Changing a nanobody against GADD45 gamma, one residue at a time

The target was growth arrest and DNA damage-inducible protein GADD45 gamma: VLLRVTKVDNRITMTLEEIHGQENTVEAGDRMMCAGSALEELLVSAKKQENLTVGVYESAKVMNVDPDSVAFCVLATDEEYECDIALQIHFTLIQAFCFDNDINIVRVNDIQRLAEIVGSDESGEPQDAHCILVTNPNLDSWKDPALEKLSLFCEESRNVYEWVPAITLPER

The starting binder was a nanobody: QLQLVESGGGLVQAGGSMRLSCAASGTIGNYLMGWHRQAPGKQRELVAKIIFDFTNYDDSVKGRFTISRDNTKNTVYLQMNSLKVEDTAVYYCAAEPLFSFSRPYWGQGTQVTVSS

Structure prediction before any mutation:
């Protein structure tokens, strides 16, 4: 109950933005590690299956045309982009689409790490990792344990904390 | 720094109606606004959320509760109809910033008690 990282919060209640926690600081730290690991696993798995859409523009297209195919959404920003009004508008619209279509969505404050995970496009150019979608276009029972873990994480966050929780990816 | 103050709670008989209000100290247009509730001994749960004209409701309240807002008064409302004893809880207003990683702002809560 006395672990340092969990102490930045109150003794019993924690905000998702700081720890992604529940009521116990130790359990909040474990929960954050699980969510971060699950997100990395999901992105790696989805990349191998060619089920990723990367980029704000490309993601908006998929959401507008076929929102039922979207299984999960990741938004990424950091302090460098805090004054980028165009990005803020796009993020607001993407969040509203996810809200309207019941798409689970999280935020990550490590764009470089996400860009490393998703890699370059077909022409070798770096991809815009500000928005990443995980898709399931056939609506098949693609069963990824990481997606299930993240869905439960998001469901708890919507009830107890915030609609769009922040996740910290594991260190390399 | 947004402050939120809930009002309108109280005692009501099952089957009755009640309207909660949440007055914000500033502009609410760029926030995901919502209502949560926490019954004694239970974890806080989502009741309703609103962004722009889009709304989302917990299944337990669909058809009975309606969230709305008035941007000119910086106020969010929760109209609660056909109230059940199970709706007894402290109701909290929340404002979630849409872009930053800042924590949501929460009100202090208003008690709703539904008697049979």
């Amino acid at each position: 109950v006395l672990l340092r990282v969990t102490k930045v919060d109150n003794r019993i209640t924690m905000t998702l933005e700081e720890i992604h926690g529940q009521e116990n600081t130790v359990e909040a730290g474990d929960r954050m590690m699980c969510a971060g690991s699950a997100l990395e696993e999901l992105l790696v798995s989805a990349k191998k299956q060619e089920n990723l859409t990367v980029g704000v523009y490309e993601s908006a297209k998929v959401m507008n045309v076929d929102p039922d195919s979207v299984a999960f959404c990741v938004l990424a920003t950091d302090e460098e982009y805090e004054c980028d009004i165009a990005l803020q508008i796009h993020f607001t619209l993407i969040q509203a689409f996810c809200f309207d279509n019941d798409i689970n969505i999280v935020r990550v404050n490590d764009i470089q790490r996400l860009a490393e995970i998703v890699g370059s496009d077909e022409s070798g150019e770096p991809q815009d990792a500000h928005c990443i979608l995980v898709t399931n276009p056939n609506l098949d029972s693609w069963k990824d344990p990481a997606l299930e873990k993240l869905s439960l994480f998001c469901e708890e966050s919507r009830n107890v904390y915030e609609w769009v929780p922040a996740i910290t990816l594991p260190e390399r | 720094q947004l402050q939120l103050v809930e009002s309108g709670g109280g005692l009501v008989q099952a089957g009755g109606s009640m309207r909660l209000s949440c007055a914000a100290s500033g502009t609410i247009g760029n926030y995901l606004m919502g209502w949560h509730r926490q019954a004694p001994g239970k974890q806080r749960e989502l009741v309703a959320k609103i962004i722009f004209d889009f709304t989302n409701y917990d299944d337990s309240v669909k058809g009975r509760f309606t969230i709305s807002r008035d941007n000119t008064k910086n106020t969010v409302y929760l109209q609660m109809n056909s109230l059940k004893v199970e709706d007894t809880a402290v109701y909290y207003c929340a404002a979630e910033p849409l872009f930053s990683f800042s924590r949501p702002y929460w009100g202090q809560g208003t008690q709703v008690t539904v008697s049979s």

Residues are numbered sequentially along each chain, not by an antibody scheme. The site on the target included a helical face carrying F91, T92, Q95, A96, F99 and D100, with acidic D102 just beyond it. The nanobody's CDR2 lay against this face, while its CDR3 reached both the strand residues T77 and R107 and a loop bearing E162 and W163. Its framework met the target around N159 and V160. All structures and effects described here came from computation, not from experiments.

The first design, F99I in the binder's CDR3, ranked far higher than the start. The phenylalanine had rested against target E82, L87, Q88 and F91. Isoleucine kept only Q88 of these, but the binder settled differently and the backbone at this position hydrogen-bonded to target Y81. Nearby, binder F101 traded target V108 and N109 for L75, Y81 and F91, while binder S100 lost a backbone hydrogen bond to target R107. The smaller side chain may have let its aromatic neighbor find a better hydrophobic seat. This became the working design.

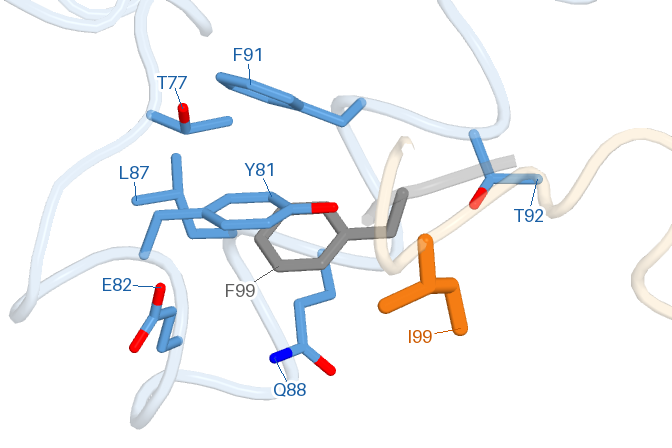
Binder F99I near target Y81, Q88 and F91, with the old side chain gray, the new one orange and target residues blue. In every panel, a dashed line is a polar contact in that particular model; the discussion ignores those that don't recur across predictions.

E96Q in CDR3 lowered predicted affinity and was dropped. The glutamate had lain against target E162 and W163 and hydrogen-bonded to the backbone of W163 and V164. Glutamine still touched W163 but made neither bond, suggesting that this stretch of backbone suits a carboxylate, with its pair of acceptor oxygens.

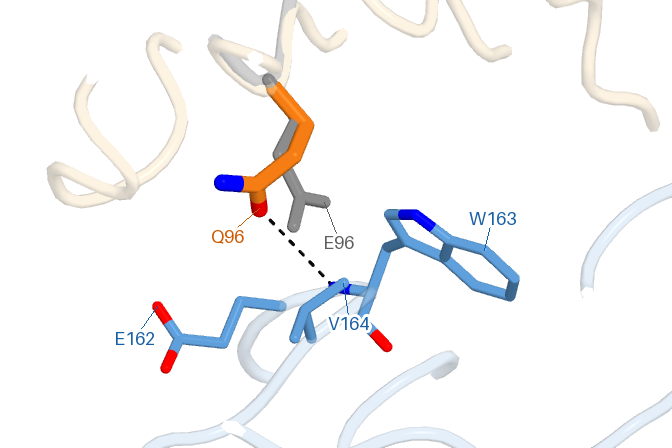
Binder E96Q with target E162, W163 and V164.

N56K in CDR2 was predicted to strengthen binding. Asparagine had touched target F99 and hydrogen-bonded to D102. Lysine formed a salt bridge with D102, lay along target F99 and D100, and hydrogen-bonded to their backbone. A long, positive side chain probably suits this spot because an acid and the carbonyls at a helix end lie close together. N56K joined F99I in the working design.

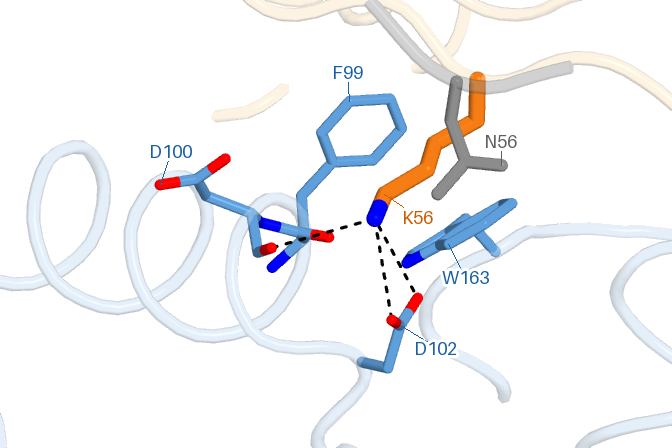
Binder N56K with target F99, D100 and D102.

E96Q, tried on this new background, again ranked lower. The hydrogen bonds to target W163 and V164 disappeared, and glutamine only grazed the loop. The binder also moved, losing framework hydrogen bonds to target N159 and a contact with V160. The glutamate stayed.

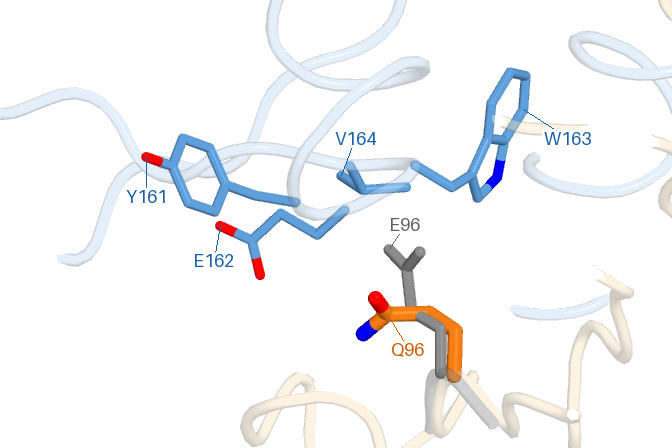
Binder E96Q beside the target loop from Y161 to V164.

L32E in CDR1 was expected to hurt greatly. Leucine had sat against the rings of target F99 and W163. With glutamate the binder could not be placed reliably, so there were no new contacts to interpret, though burying a charge against those rings would likely be costly.

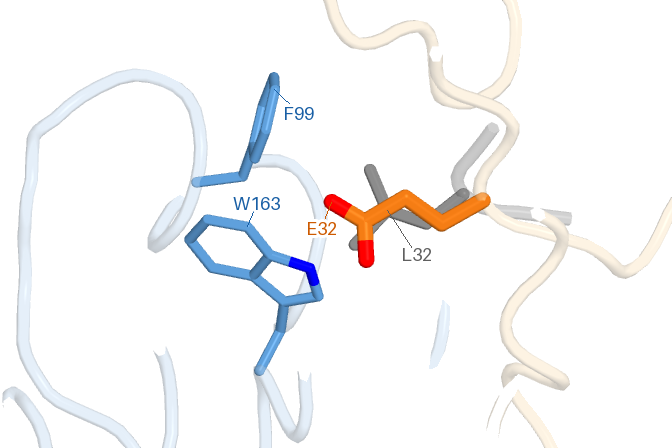
Binder L32E with target F99 and W163.

Predicted affinity was lower with P104F in CDR3. Both residues contacted target E162, but binder H36 and L46 lost their hydrogen bonds to target N159. Proline's rigidity or small size may help CDR3 and the framework meet the target together.

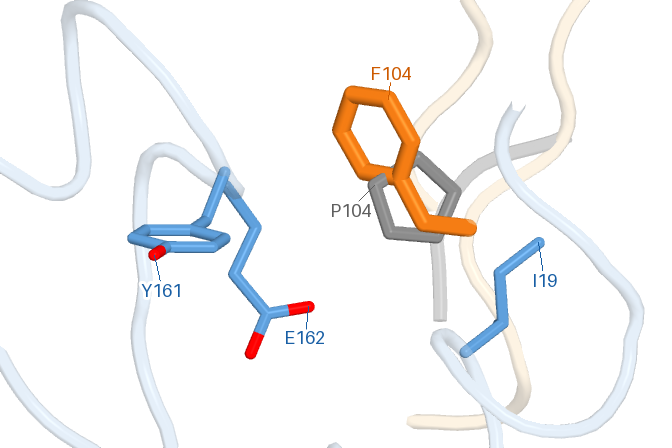
Binder P104F near target Y161 and E162, with the old binder overlaid on the new pose.

I51L in CDR2 left the ranking essentially unchanged and was not kept. Leucine covered target A96 and F99 as isoleucine had, although binder K49 lost touch with target W163. Either hydrophobic shape seemed adequate.

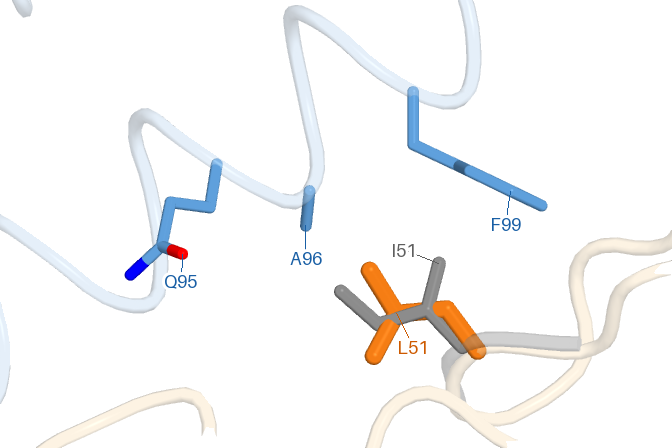
Binder I51L with target Q95, A96 and F99.

L32V in CDR1 ranked far lower. Valine kept leucine's contact with target W163 but lost F99, and binder L46 lost its backbone hydrogen bond to target N159. Being nonpolar was apparently not enough here: the side chain also seemed to need the reach to span both rings.

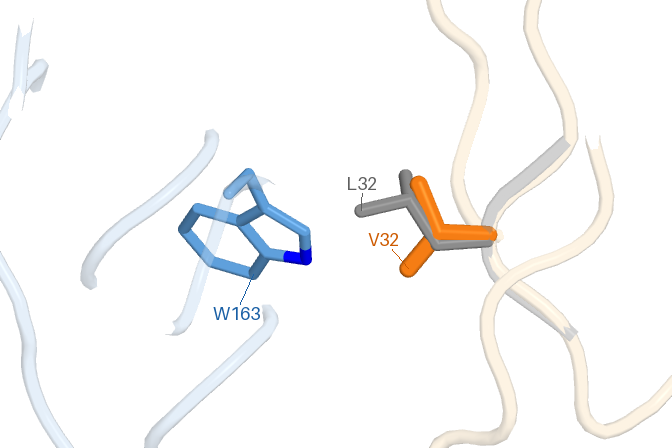
Binder L32V near target W163, with the old binder overlaid on the new pose.

T55V in CDR2 made no real difference to predicted affinity and was set aside. Both side chains merely brushed target F99, so the threonine hydroxyl was probably doing little at the interface.

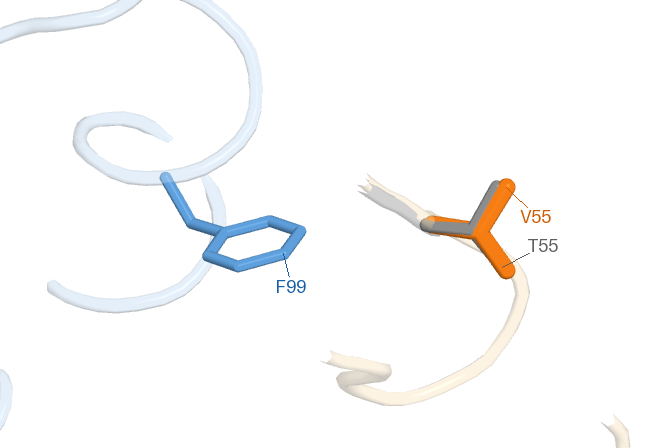
Binder T55V with target F99.

F101V in CDR3 was predicted to weaken binding. The ring had nestled among target L75, T77, Y81, F91, Q95 and R107, and the residue's backbone had hydrogen-bonded to R107. Valine retained only T77, presumably being too small to fill that space.

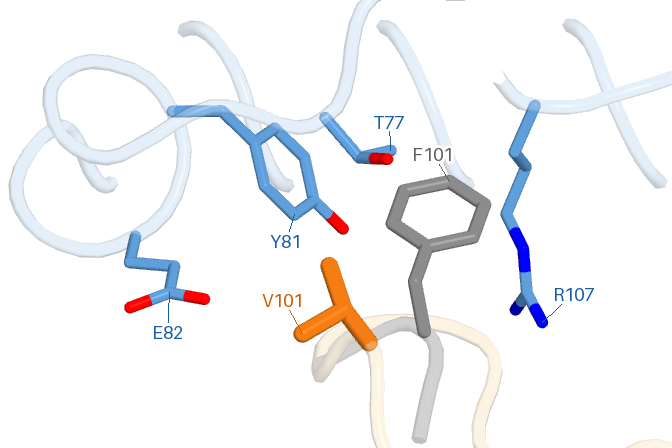
Binder F101V near target T77, Y81 and R107, with the old binder overlaid on the new pose.

L98N, also in CDR3, ranked lower. Leucine had leaned on target T92 and Q95. Asparagine kept the backbone hydrogen bond to Q95 and added a bond to T92, but gave up the packing against Q95. As the binder repositioned, its K56 lost hold of target D100, its I99 lost the bond to target Y81, and its E96 came near the like-charged target E162. The new hydrogen bond apparently could not pay for that disruption.

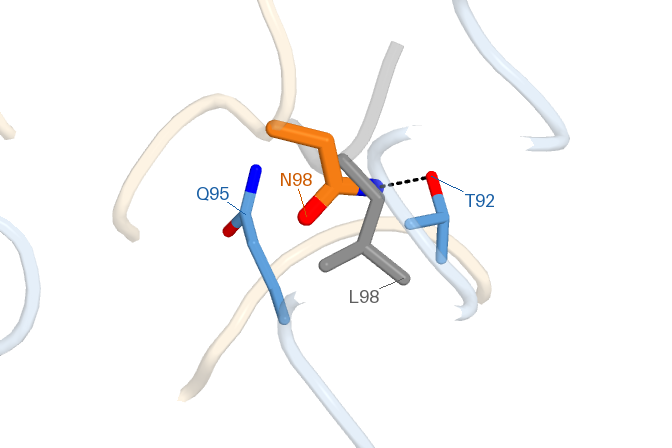
Binder L98N with target T92 and Q95.

With K56E in CDR2, predicted affinity was far lower. Glutamate still touched target F99, but the salt bridge and backbone hydrogen bonds were gone, and a negative charge now sat near target D102. Framework bonds to target N159 were lost too. Repulsion probably compounded the loss of lysine's interactions.

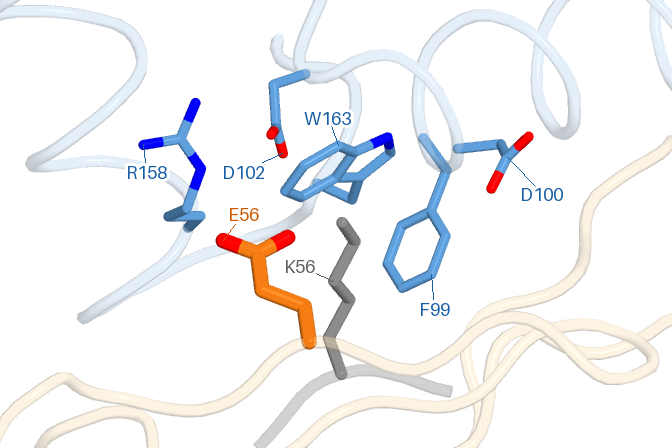
Binder K56E with target F99, D100 and D102.

F101W in CDR3 ranked level with the working design, which kept phenylalanine. Tryptophan held on to target L75, T77 and R107 but not Y81, F91, Q95 or the backbone hydrogen bond. The contacts do not explain why these losses cost so little, though the contrast with valine suggests that a large ring matters.

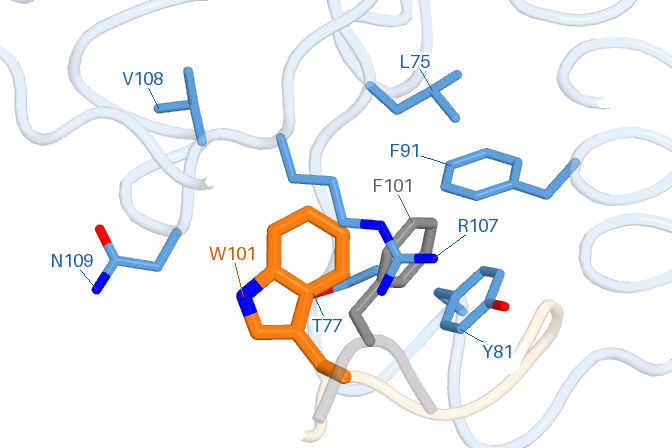
Binder F101W with target L75, T77, Y81, F91 and R107.

I50T in CDR2 was predicted to be neutral and was not adopted. Neither residue had more than a glancing contact with target F99. Binder F54 slipped off target A96 at no evident cost.

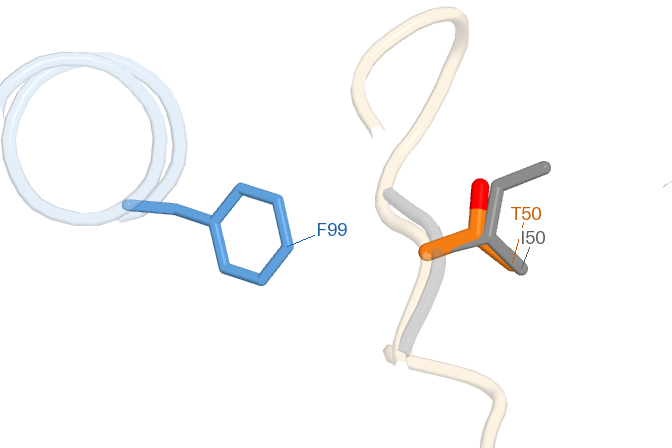
Binder I50T near target F99, with the old binder overlaid on the new pose.

K56Y in CDR2 was expected to hurt badly. Tyrosine lay against target F99 and W163, but lacked lysine's salt bridge to D102 and its bonds to the target backbone. Since asparagine, glutamate and tyrosine all ranked below lysine, the positive amine seemed to be what counted, and aromatic contact was no substitute.

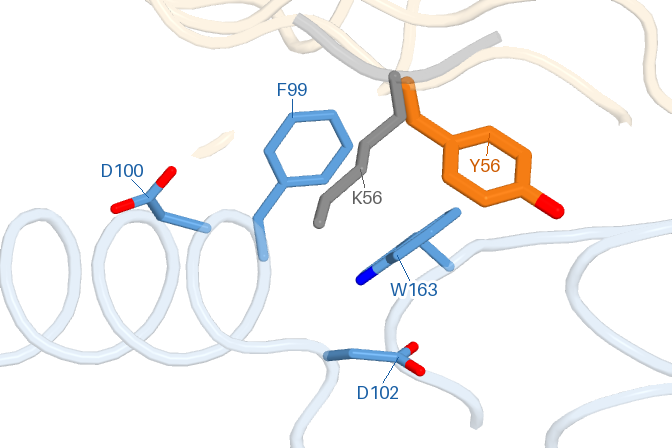
Binder K56Y with target F99, D102 and W163.

Predicted affinity held steady with F54V in CDR2, and the change was left out. Valine kept the contacts with target F99 and D100 and lost A96, suggesting that this position did not need a full ring.

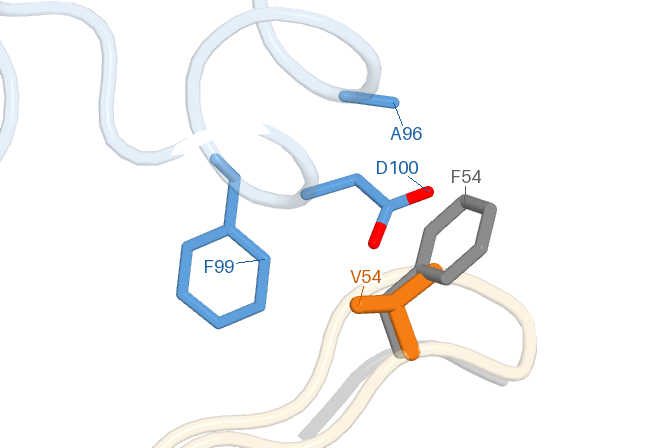
Binder F54V with target A96, F99 and D100.

T55Y in CDR2 ranked neither higher nor lower, so threonine remained. Despite its size, tyrosine only skimmed target F99, as threonine had, which fits a position on the fringe of the interface.

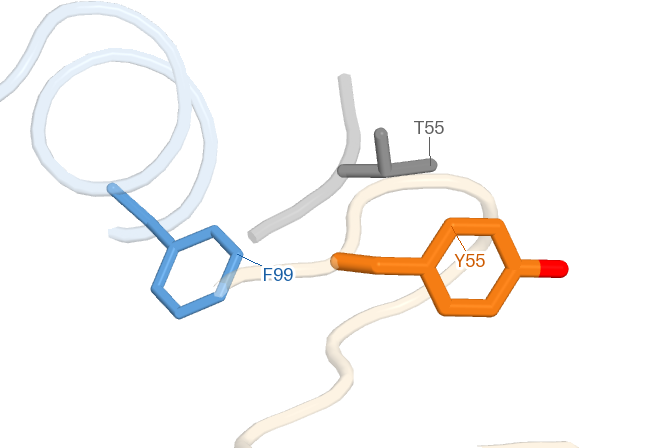
Binder T55Y with target F99.

I50V in CDR2 had no appreciable effect on predicted binding and was not carried forward. Like isoleucine, valine scarcely reached target F99. A new contact between binder W106 and target Y161 brought no clear gain.

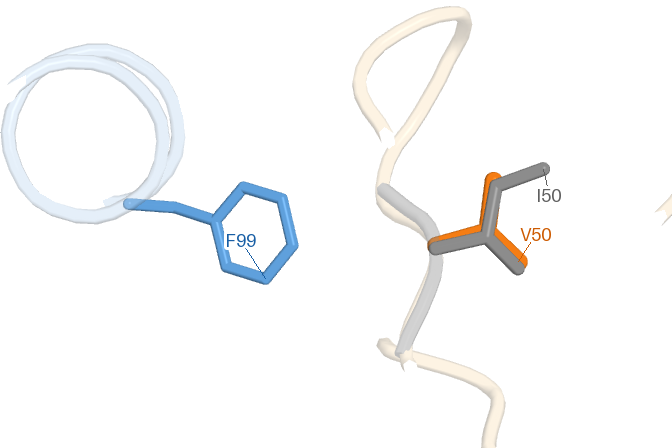
Binder I50V with target F99.

The best design overall was F99I+N56K, which ranked far higher than the start and had a confidently predicted interface: QLQLVESGGGLVQAGGSMRLSCAASGTIGNYLMGWHRQAPGKQRELVAKIIFDFTKYDDSVKGRFTISRDNTKNTVYLQMNSLKVEDTAVYYCAAEPLISFSRPYWGQGTQVTVSS

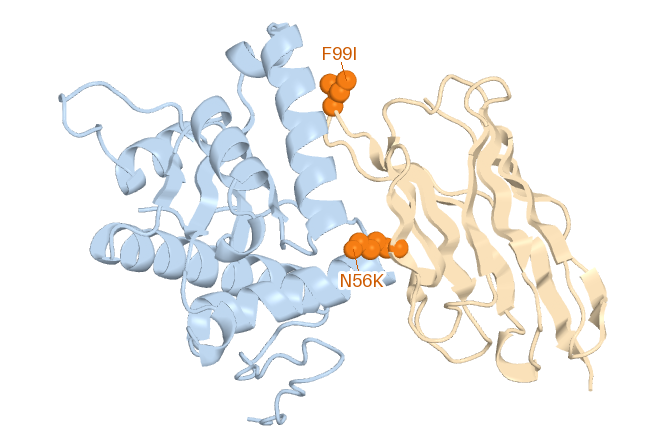
The final complex, with the target pale blue, the binder pale orange and the side chains changed by F99I+N56K as orange spheres.

Against this target, the predictions favored a few well-matched anchors. The polar ones were binder K56, pairing with target D102 and the nearby backbone, and binder E96, accepting hydrogen bonds from the backbone of target W163 and V164. The hydrophobic ones were binder L32, spanning target F99 and W163, and a large aromatic at binder position 101 against target L75, T77 and R107. In the rest of CDR3, isoleucine was strongly preferred to phenylalanine at 99, and L98 and P104 seemed to help keep the binder seated. Binder positions 50, 51, 54 and 55 tolerated the changes tried but gained nothing from them.

The predictions argued against shortening or charging binder L32, swapping K56 for an acidic or uncharged residue, turning E96 into an amide, shrinking F101, making L98 polar or putting a bulky ring in place of P104. Several lower-ranked designs also lost framework hydrogen bonds to target N159, so a change is best judged by what it does across the whole interface as well as by its own contacts.